# Side-chain requirements for a minibinder against ParE

A binder for this site on ParE, a plasmid stabilization system protein from Bacteroidota, faces a chemically mixed surface. A strand presents both nonpolar side chains and polar backbone groups, while the neighbouring helices intersperse aliphatic residues with acids and bases. The problem is to cover the nonpolar surface without stripping polar groups of water and leaving them unpartnered. All structures and outcomes here are computed rather than measured, the outcomes being judged from the predicted interface.

The target sequence is: MVIVWNEIAKNELKSAYEYILKDSHQNAIKVRQEIIDAILSLTDQPDKHRADKYKTNNDGTWRAFEIHRYRVSYRVKNNQIRIIRLRHTRRSPQLY

The starting minibinder, of 88 residues, is: QKFVEKVTEEVSQYVSDEDREEVAKLIKKAIGSVEGVEELAKYIKNLNLSEEDRQIIFSILYRYFSKLLDPKDRLKLVYFLIQLLFDQ

Folding the sequences together gives this model.
Amino acid sequence: MVIVWNEIAKNELKSAYEYILKDSHQNAIKVRQEIIDAILSLTDQPDKHRADKYKTNNDGTWRAFEIHRYRVSYRVKNNQIRIIRLRHTRRSPQLY
Amino acid sequence: QKFVEKVTEEVSQYVSDEDREEVAKLIKKAIGSVEGVEELAKYIKNLNLSEEDRQIIFSILYRYFSKLLDPKDRLKLVYFLIQLLFDQ
Repeated sequence: MVIVWNEIAKNELKSAYEYILKDSHQNAIKVRQEIIDAILSLTDQPDKHRADKYKTNNDGTWRAFEIHRYRVSYRVKNNQIRIIRLRHTRRSPQLY
Repeated sequence: QKFVEKVTEEVSQYVSDEDREEVAKLIKKAIGSVEGVEELAKYIKNLNLSEEDRQIIFSILYRYFSKLLDPKDRLKLVYFLIQLLFDQ
């Protein structure tokens, strides 16, 4: 099981990091590290988290979890975990 | 041994033939020390690979080494991945 990232997910994590930096360098570093660590740990239990309720026509392979007020959406398929997007939980949900 | 063989086999799918021997050597070194993990990560970072292939390799390394590393050293591996994702 391997992990790859959509460009938009990388950019969203970068934007989250830069947003938190405005308040605290230490917290920005910590939150980024903990989000990435949680993502990389998905290979141990790819099915740990629930199906993503914001995914239209979800066949059960699209999942999400929340960490540090960010929702991380990912897909498990063909021995690959793809990180789809990362959104702050206070933003309006967007179906995809 | 078989840990090194497994890790090297998975990673070899994404590196050139000329890099396979050096990657295997660095994986052996990484088992013995945190400094070895850092050296392996730096070697992979500097390879001429697609960004996706680097991400795949680091996810493989994390899966194998996260069980061997204590929490502090696991964060160092994450730090090297951060450099790959956001280092321009």

Helix 4 of the binder runs along target residues M1 to W5, and helix 5 lies against the target's helical surface around K10 and from R32 to L40. Each trial modifies the incumbent, the best design so far, and is compared with it. Substitutions carry forward only when the variant becomes the new incumbent.

## The strand-facing side of helix 4

Trial 1, E51R/E52A/I56M/F86M, comes out behind in the prediction. The binder adopts a different pose, without the salt bridges from its E51 and E52 to target K10 and R82, and M56 does not keep the isoleucine's hold on target V2 and V4. Losing charge pairing and strand packing together plausibly explains the result.

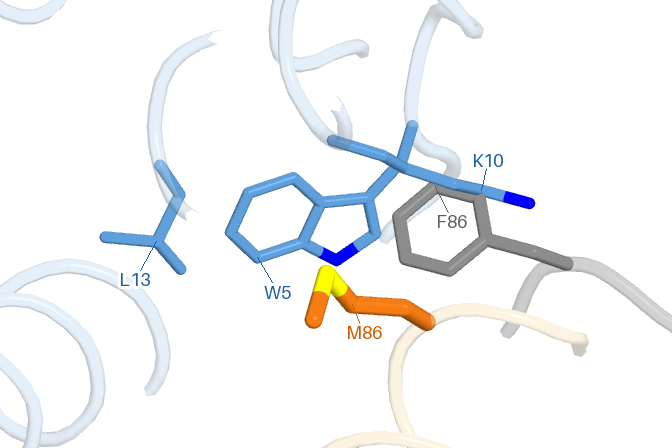
F86M near target W5, K10 and L13, with the old binder laid onto the new pose, the old side chain gray, the new one orange and target residues blue. In every panel, a dashed line is a polar contact in that particular model; the text goes by what most predictions agree on, which may be fewer bonds.

Trial 2, E52L/R63P/F86M, is predicted to bind far worse. In another altered pose, binder L52 lies against target K10 instead of V4 and R82, and neither P63 nor M86 maintains a contact. Proline cannot make the arginine's hydrogen bond to the target M1 backbone, and it may also distort helix 4.

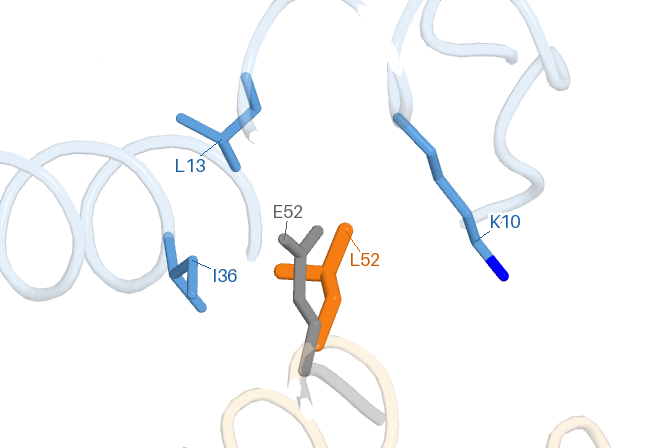
E52L with target K10, L13 and I36, the old binder superimposed on the new pose.

With E51K/E52Q/I56K in trial 3, predicted binding is far weaker. The binder cannot be placed reliably, so its new contacts are unknown. Reversing one acid, neutralizing another and bringing a charge to target V2 and V4 are all plausible contributors.

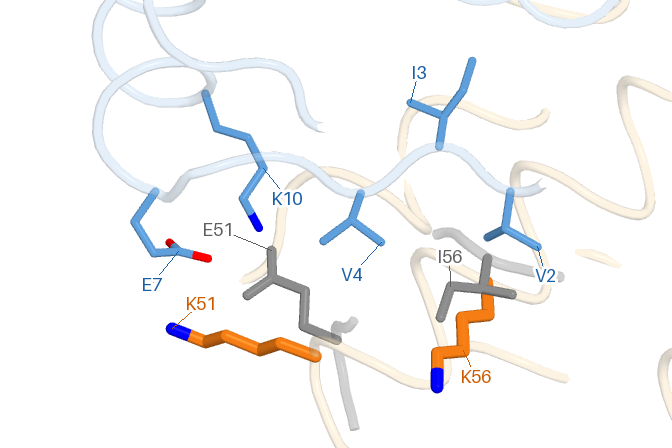
I56K and E51K with target V2, I3, V4, E7 and K10.

## The helical face and the surroundings of target W5

Trial 4 introduces Y64H/S66K/Y79Q/L81I and comes out ahead in the prediction, becoming the incumbent. Where serine has no lasting contact, binder K66 forms a salt bridge with target D44. Binder I81 covers target L40 as leucine does, Q79 still grazes target Q33, and H64 stays off the interface. The new charge pair is the likeliest benefit, although it is not tested alone, and the gain comes despite lost contacts from binder Y62 to target S41 and from binder V78 to target D37.

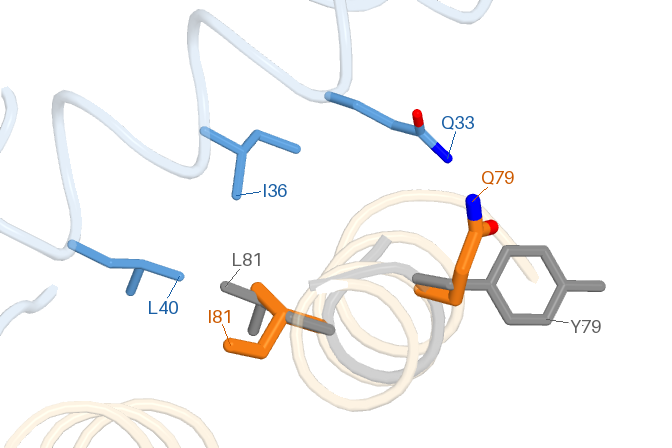
L81I and Y79Q beside target Q33, I36 and L40.

Trial 5, L75M, leaves predicted binding about the same. Methionine rests against target Q33, which the leucine does not consistently reach, but the added contact brings no evident benefit and the incumbent stands.

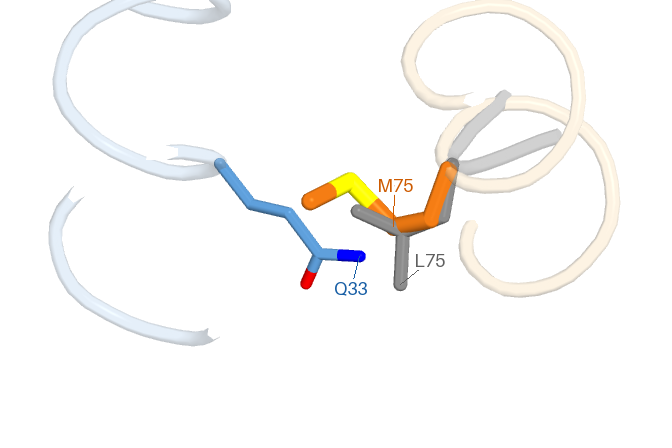
L75M beside target Q33.

In trial 6, E52Y/Q55M/Q79N/F86L, the modelled interaction gets much weaker. Binder Y52 exchanges the salt bridge with target R82 for a hydrogen bond to target Q80, and M55 loses the bond to the target W5 backbone. Binder I56 and S59 also give up strand contacts. This suggests a general loosening along the strand, which a new hydrogen bond from N79 to target Q33 does not offset.

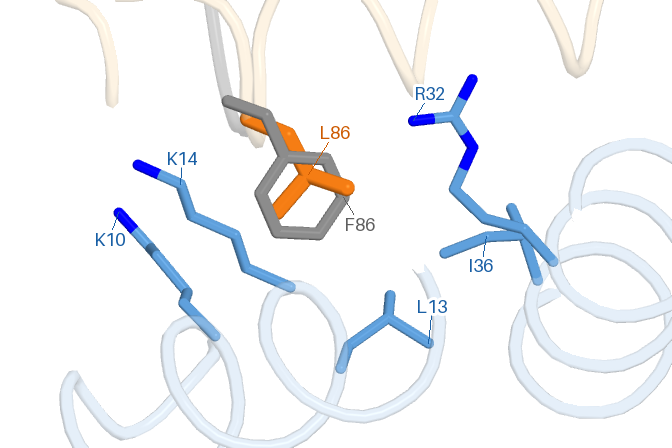
F86L among target K10, L13, K14, R32 and I36.

Trial 7, Q55E/I82V/L85I, comes out level in the prediction and is not retained. Binder E55 preserves the backbone bond and packing at target W5, and its attraction to target K10 may be balanced by repulsion from target E7. The smaller V82 still meets target R32 and I36, while I85 keeps target K10 but loses W5.

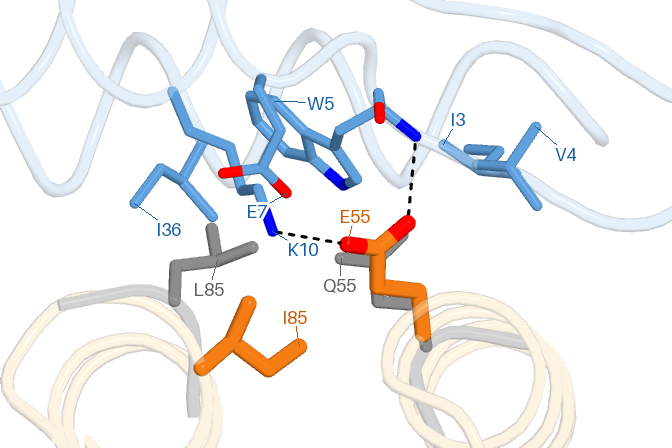
Q55E and L85I with target residues including W5, E7, K10 and I36.

Q55W alone, in trial 8, is predicted to bind far worse. The indole lies against target W5 and L40, but the glutamine's backbone hydrogen bond disappears, and binder E52 loses target V4 and R82. The bulky ring probably displaces this end of helix 4, so that new nonpolar contact comes at the cost of existing polar pairing.

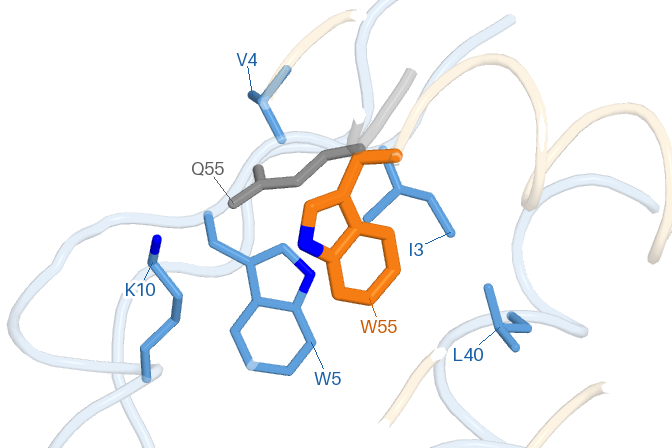
Q55W with target I3, V4, W5, K10 and L40.

## The scaffold and the rim of the interface

Trial 9, V34M/L68I/L84Y, gives stronger predicted binding, and all three substitutions pass into the incumbent. None of these positions engages the target consistently, before or after. Elsewhere, binder Y62 regains target S41, V78 regains target D37, and F86 gains target W5 while leaving L13. Binder L85 withdraws from target W5 and K10. An indirect adjustment of the helices is possible, but the contacts do not reveal which substitution matters or why.

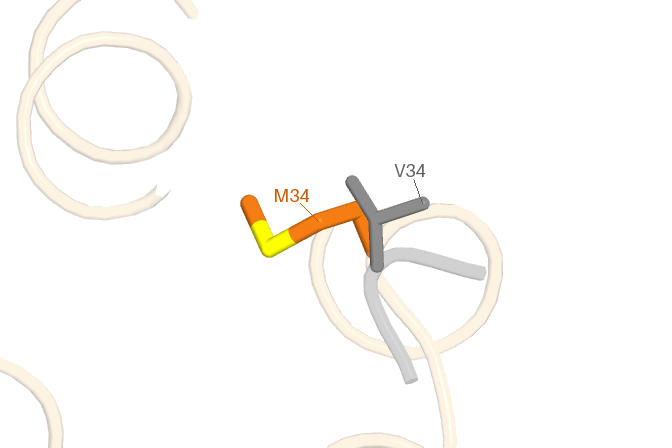
V34M, with no target residue near enough to be drawn.

Trial 10, E52Q/K66Q/K76R/D87Q, falls far behind in the prediction. In the incumbent, E52, K66 and D87 form salt bridges with target R82, D44 and R32, respectively. The glutamines preserve some contact, Q52 with target V4 and Q66 through a hydrogen bond to target D44, while Q87 and R76 only skim the surface. Because the rest of the interface persists, the result suggests that the charges themselves matter, at least collectively.

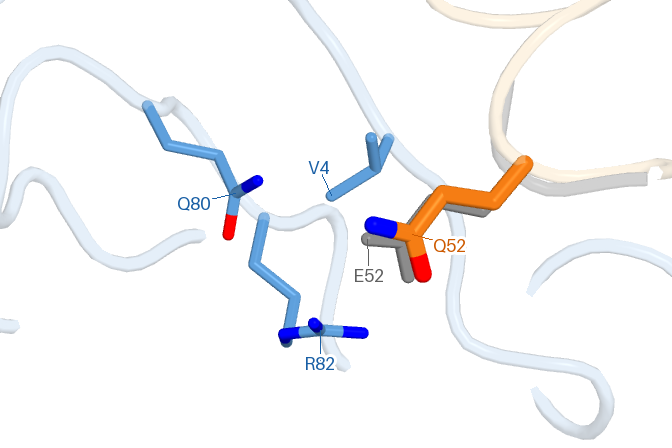
E52Q beside target V4, Q80 and R82.

For E52R/Q55H/F86M, trial 11, the modelled interaction is much weaker. No dependable binding arrangement emerges. In the incumbent's geometry, binder R52 would face the like charge of target R82, and H55 might miss the target W5 backbone, though neither effect can be separated from the loss of the F86 ring.

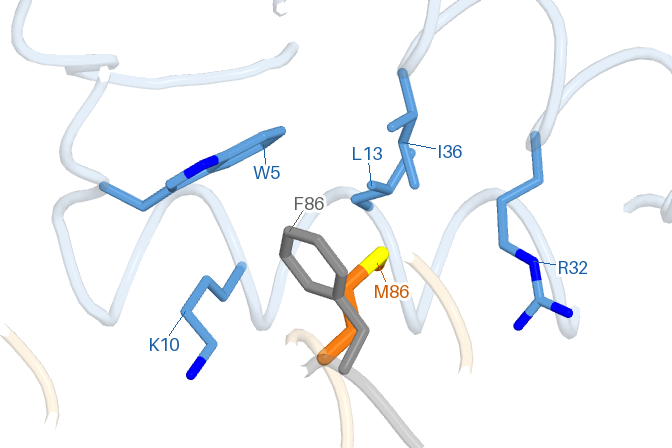
F86M with target W5, K10, L13, R32 and I36, the variant laid onto the earlier design's pose.

Trial 12 returns to L75M, which is now predicted to bind better and joins the incumbent. Leucine only brushes target Q33, whereas the longer, flexible methionine settles against both Q33 and D37. In trial 5 the same substitution reaches Q33 alone. The substitutions of trial 9 are the only difference between these backgrounds, so they presumably position helix 5 to make better use of the methionine.

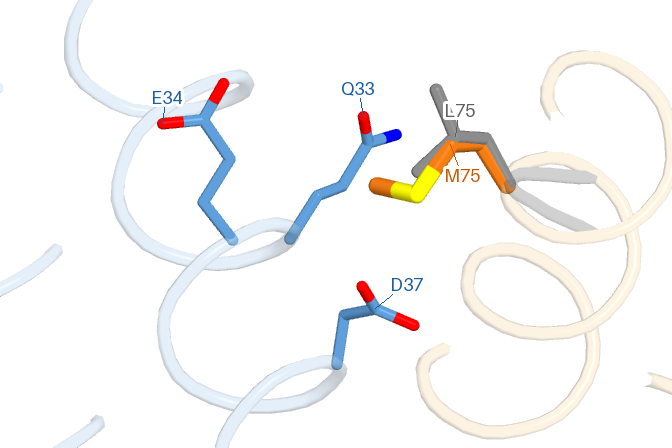
L75M beside target Q33, E34 and D37.

## The centre of the interface and its flanking charges

Trial 13, I60P, makes predicted binding far weaker. The isoleucine's contact with target V2 vanishes, and the disturbance spreads: binder S59 loses its packing against target I3, and E52 loses target V4 and R82. Proline lacks the amide hydrogen that a helix needs, so distortion of helix 4 probably compounds the lost packing. New contacts from binder L85 and F86 do not compensate.

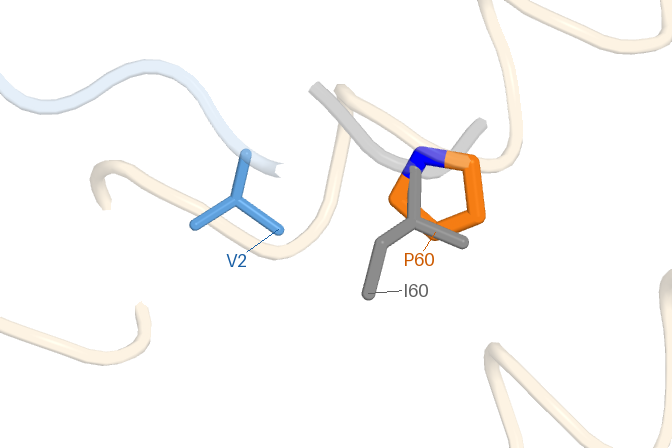
I60P beside target V2.

Trial 14, R63A/R74M/M75I/V78P, comes out far behind in the prediction. The variant's position on the target is uncertain. It lacks the arginines that bond to the target M1 backbone and pair with target D37, and it puts proline into helix 5 where valine covers target Q33, I36 and D37. Any of these changes, or the loss of M75, could contribute.

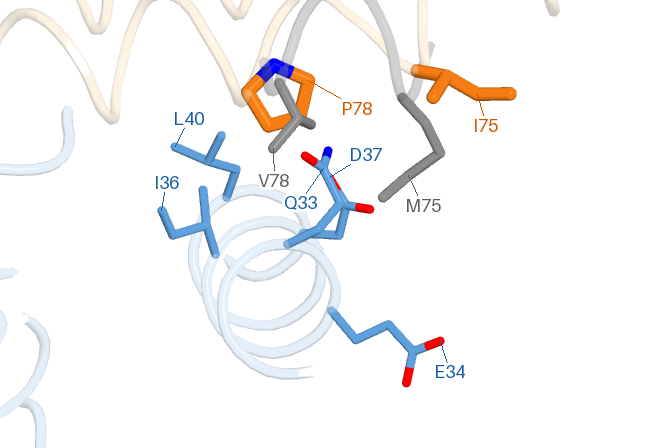
V78P and M75I with target Q33, E34, I36, D37 and L40.

With E52D/R63H/M75L/D87E in trial 15, the modelled interaction weakens greatly. Both acids keep their charge, yet the shorter D52 scarcely reaches target V4 and R82, and the longer E87 no longer pairs with target R32. Binder H63 bonds to target T43 instead of the M1 backbone, and L75 has only a glancing contact with target Q33. Side-chain length therefore appears to matter alongside charge.

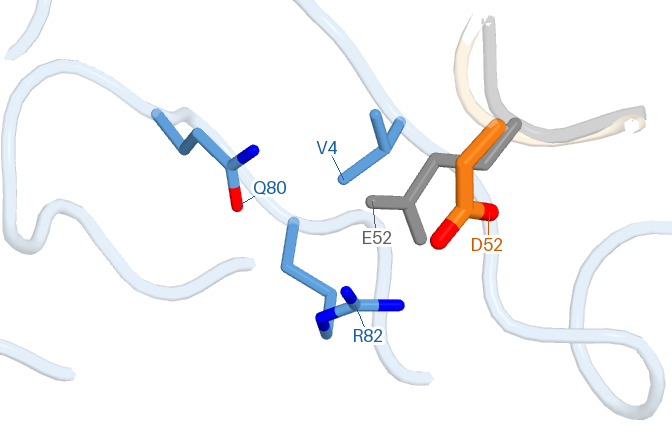
E52D beside target V4, Q80 and R82.

Trial 16, S59D/Y62F/R63F, is predicted to bind much worse. With no trustworthy model of the complex, the explanation rests on the incumbent's contacts. Aspartate would place a charge where serine fits against target V2 and I3 and bonds to the backbone. The phenylalanines lack the groups that hydrogen bond to target D37, S41 and M1.

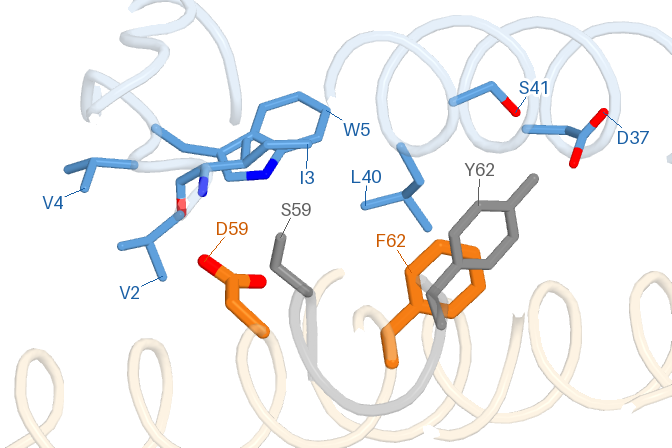
S59D and Y62F with target V2 to W5, D37, L40 and S41.

In trial 17, E51K/S59F/M75Q/V78L, predicted binding is again far weaker. Binder F59 leaves target V2 and I3 for W5 and L40, K51 loses the pairing with target K10, and Q75 moves to target I29. The pose shifts, and binder Q55 and I60 lose strand packing. A plausible reading is that the phenyl ring cannot fit the serine's space, although it is not tested alone.

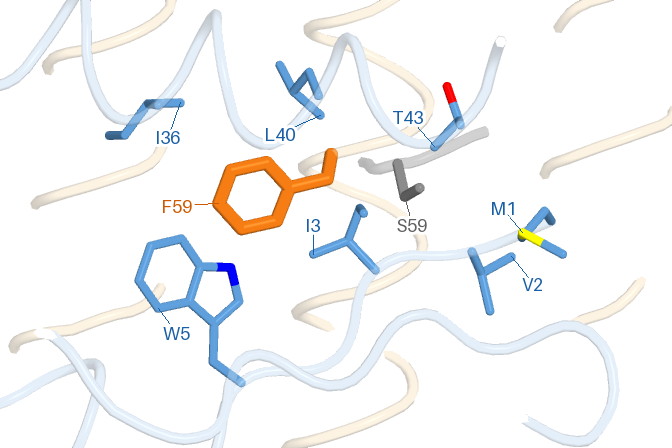
S59F with target residues including V2, I3, W5 and L40.

Trial 18, E51D/Q55S/I82D/Q88N, produces no appreciable change in predicted binding, and the incumbent remains. Binder D51 loses the salt bridge with target K10, but other losses appear to be compensated. S55 bonds to the target backbone at I3 instead of W5, and binder D82 takes over from D87 in pairing with target R32, which N88 also contacts.

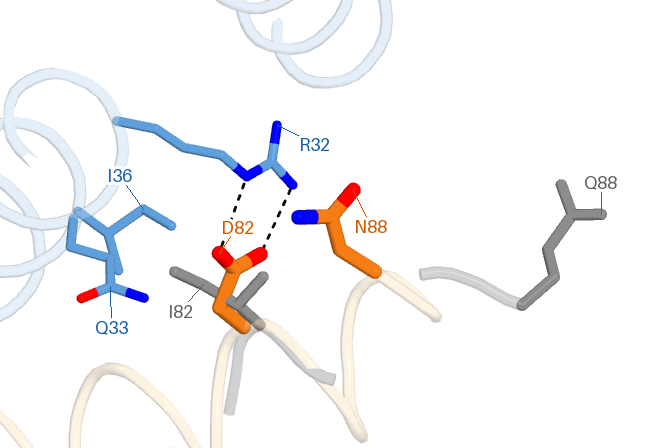
I82D and Q88N with target R32, Q33 and I36.

Trial 19, Y62W, comes out far behind in the prediction. Tryptophan still covers target L40 and bonds to its backbone, but it forfeits the tyrosine's hydrogen bonds to target D37 and S41. Binder R74 and M75 also lose D37, and I60 loses target V2. The larger ring, lacking a hydroxyl, seems to disrupt a network organized around target D37.

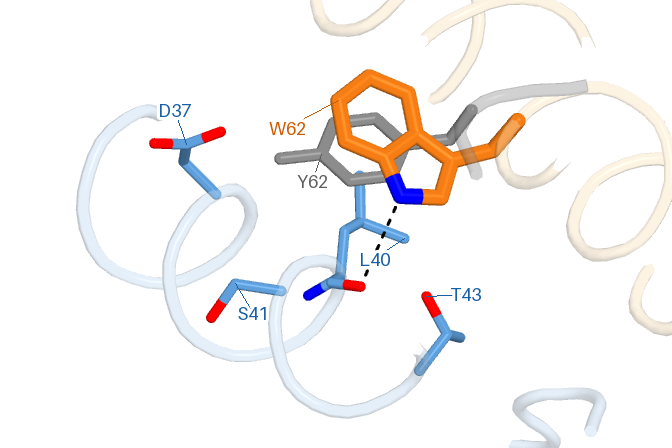
Y62W beside target D37, L40, S41 and T43.

## The interface as a whole

The best design is the incumbent from trial 12, which is predicted to bind far better than the starting design. It carries V34M/Y64H/S66K/L68I/L75M/Y79Q/L81I/L84Y.

Its sequence is: QKFVEKVTEEVSQYVSDEDREEVAKLIKKAIGSMEGVEELAKYIKNLNLSEEDRQIIFSILYRHFKKILDPKDRMKLVQFIIQYLFDQ

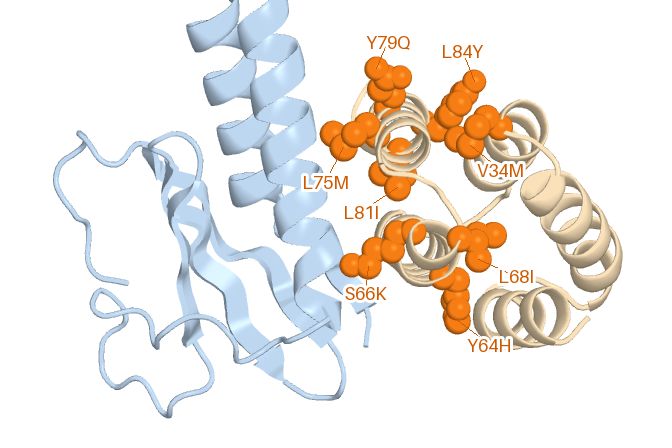
The final complex, with the target pale blue, the binder pale orange and side chains that differ from the start shown as orange spheres.

Along the target strand, the predictions favor an unbroken helix 4, with aliphatic I56 and I60 against the target's valines and with small S59 and long R63 bonding to its backbone. Binder position 55 appears to need a modest polar side chain that also reaches the backbone: glutamine serves, and glutamate and serine are tolerated in combination with other substitutions. Glutamate is favored at position 52, opposite target R82. Every variant replacing it falls behind, although none changes it alone.

On the helical face, the predictions favor tyrosine at binder position 62, whose ring covers target L40 and whose hydroxyl can bond to D37 and S41. Binder V78, I81, I82 and F86 supply nonpolar packing, and M75 helps when the scaffold lets it reach both target Q33 and D37. Around these sit complementary charges: binder K66 for target D44, R74 for target D37, and an aspartate, at position 87 or alternatively 82, for target R32. Binder positions 51, 82 and 85 allow some variation.

The predictions argue against proline in the contacting helices, bulky rings at binder positions 55 and 59, tryptophan at 62, and the removal of several charge pairs at once. The evidence is firmest for Q55W, I60P and Y62W, each of which is tested alone and costs its neighbours' contacts as well as its own.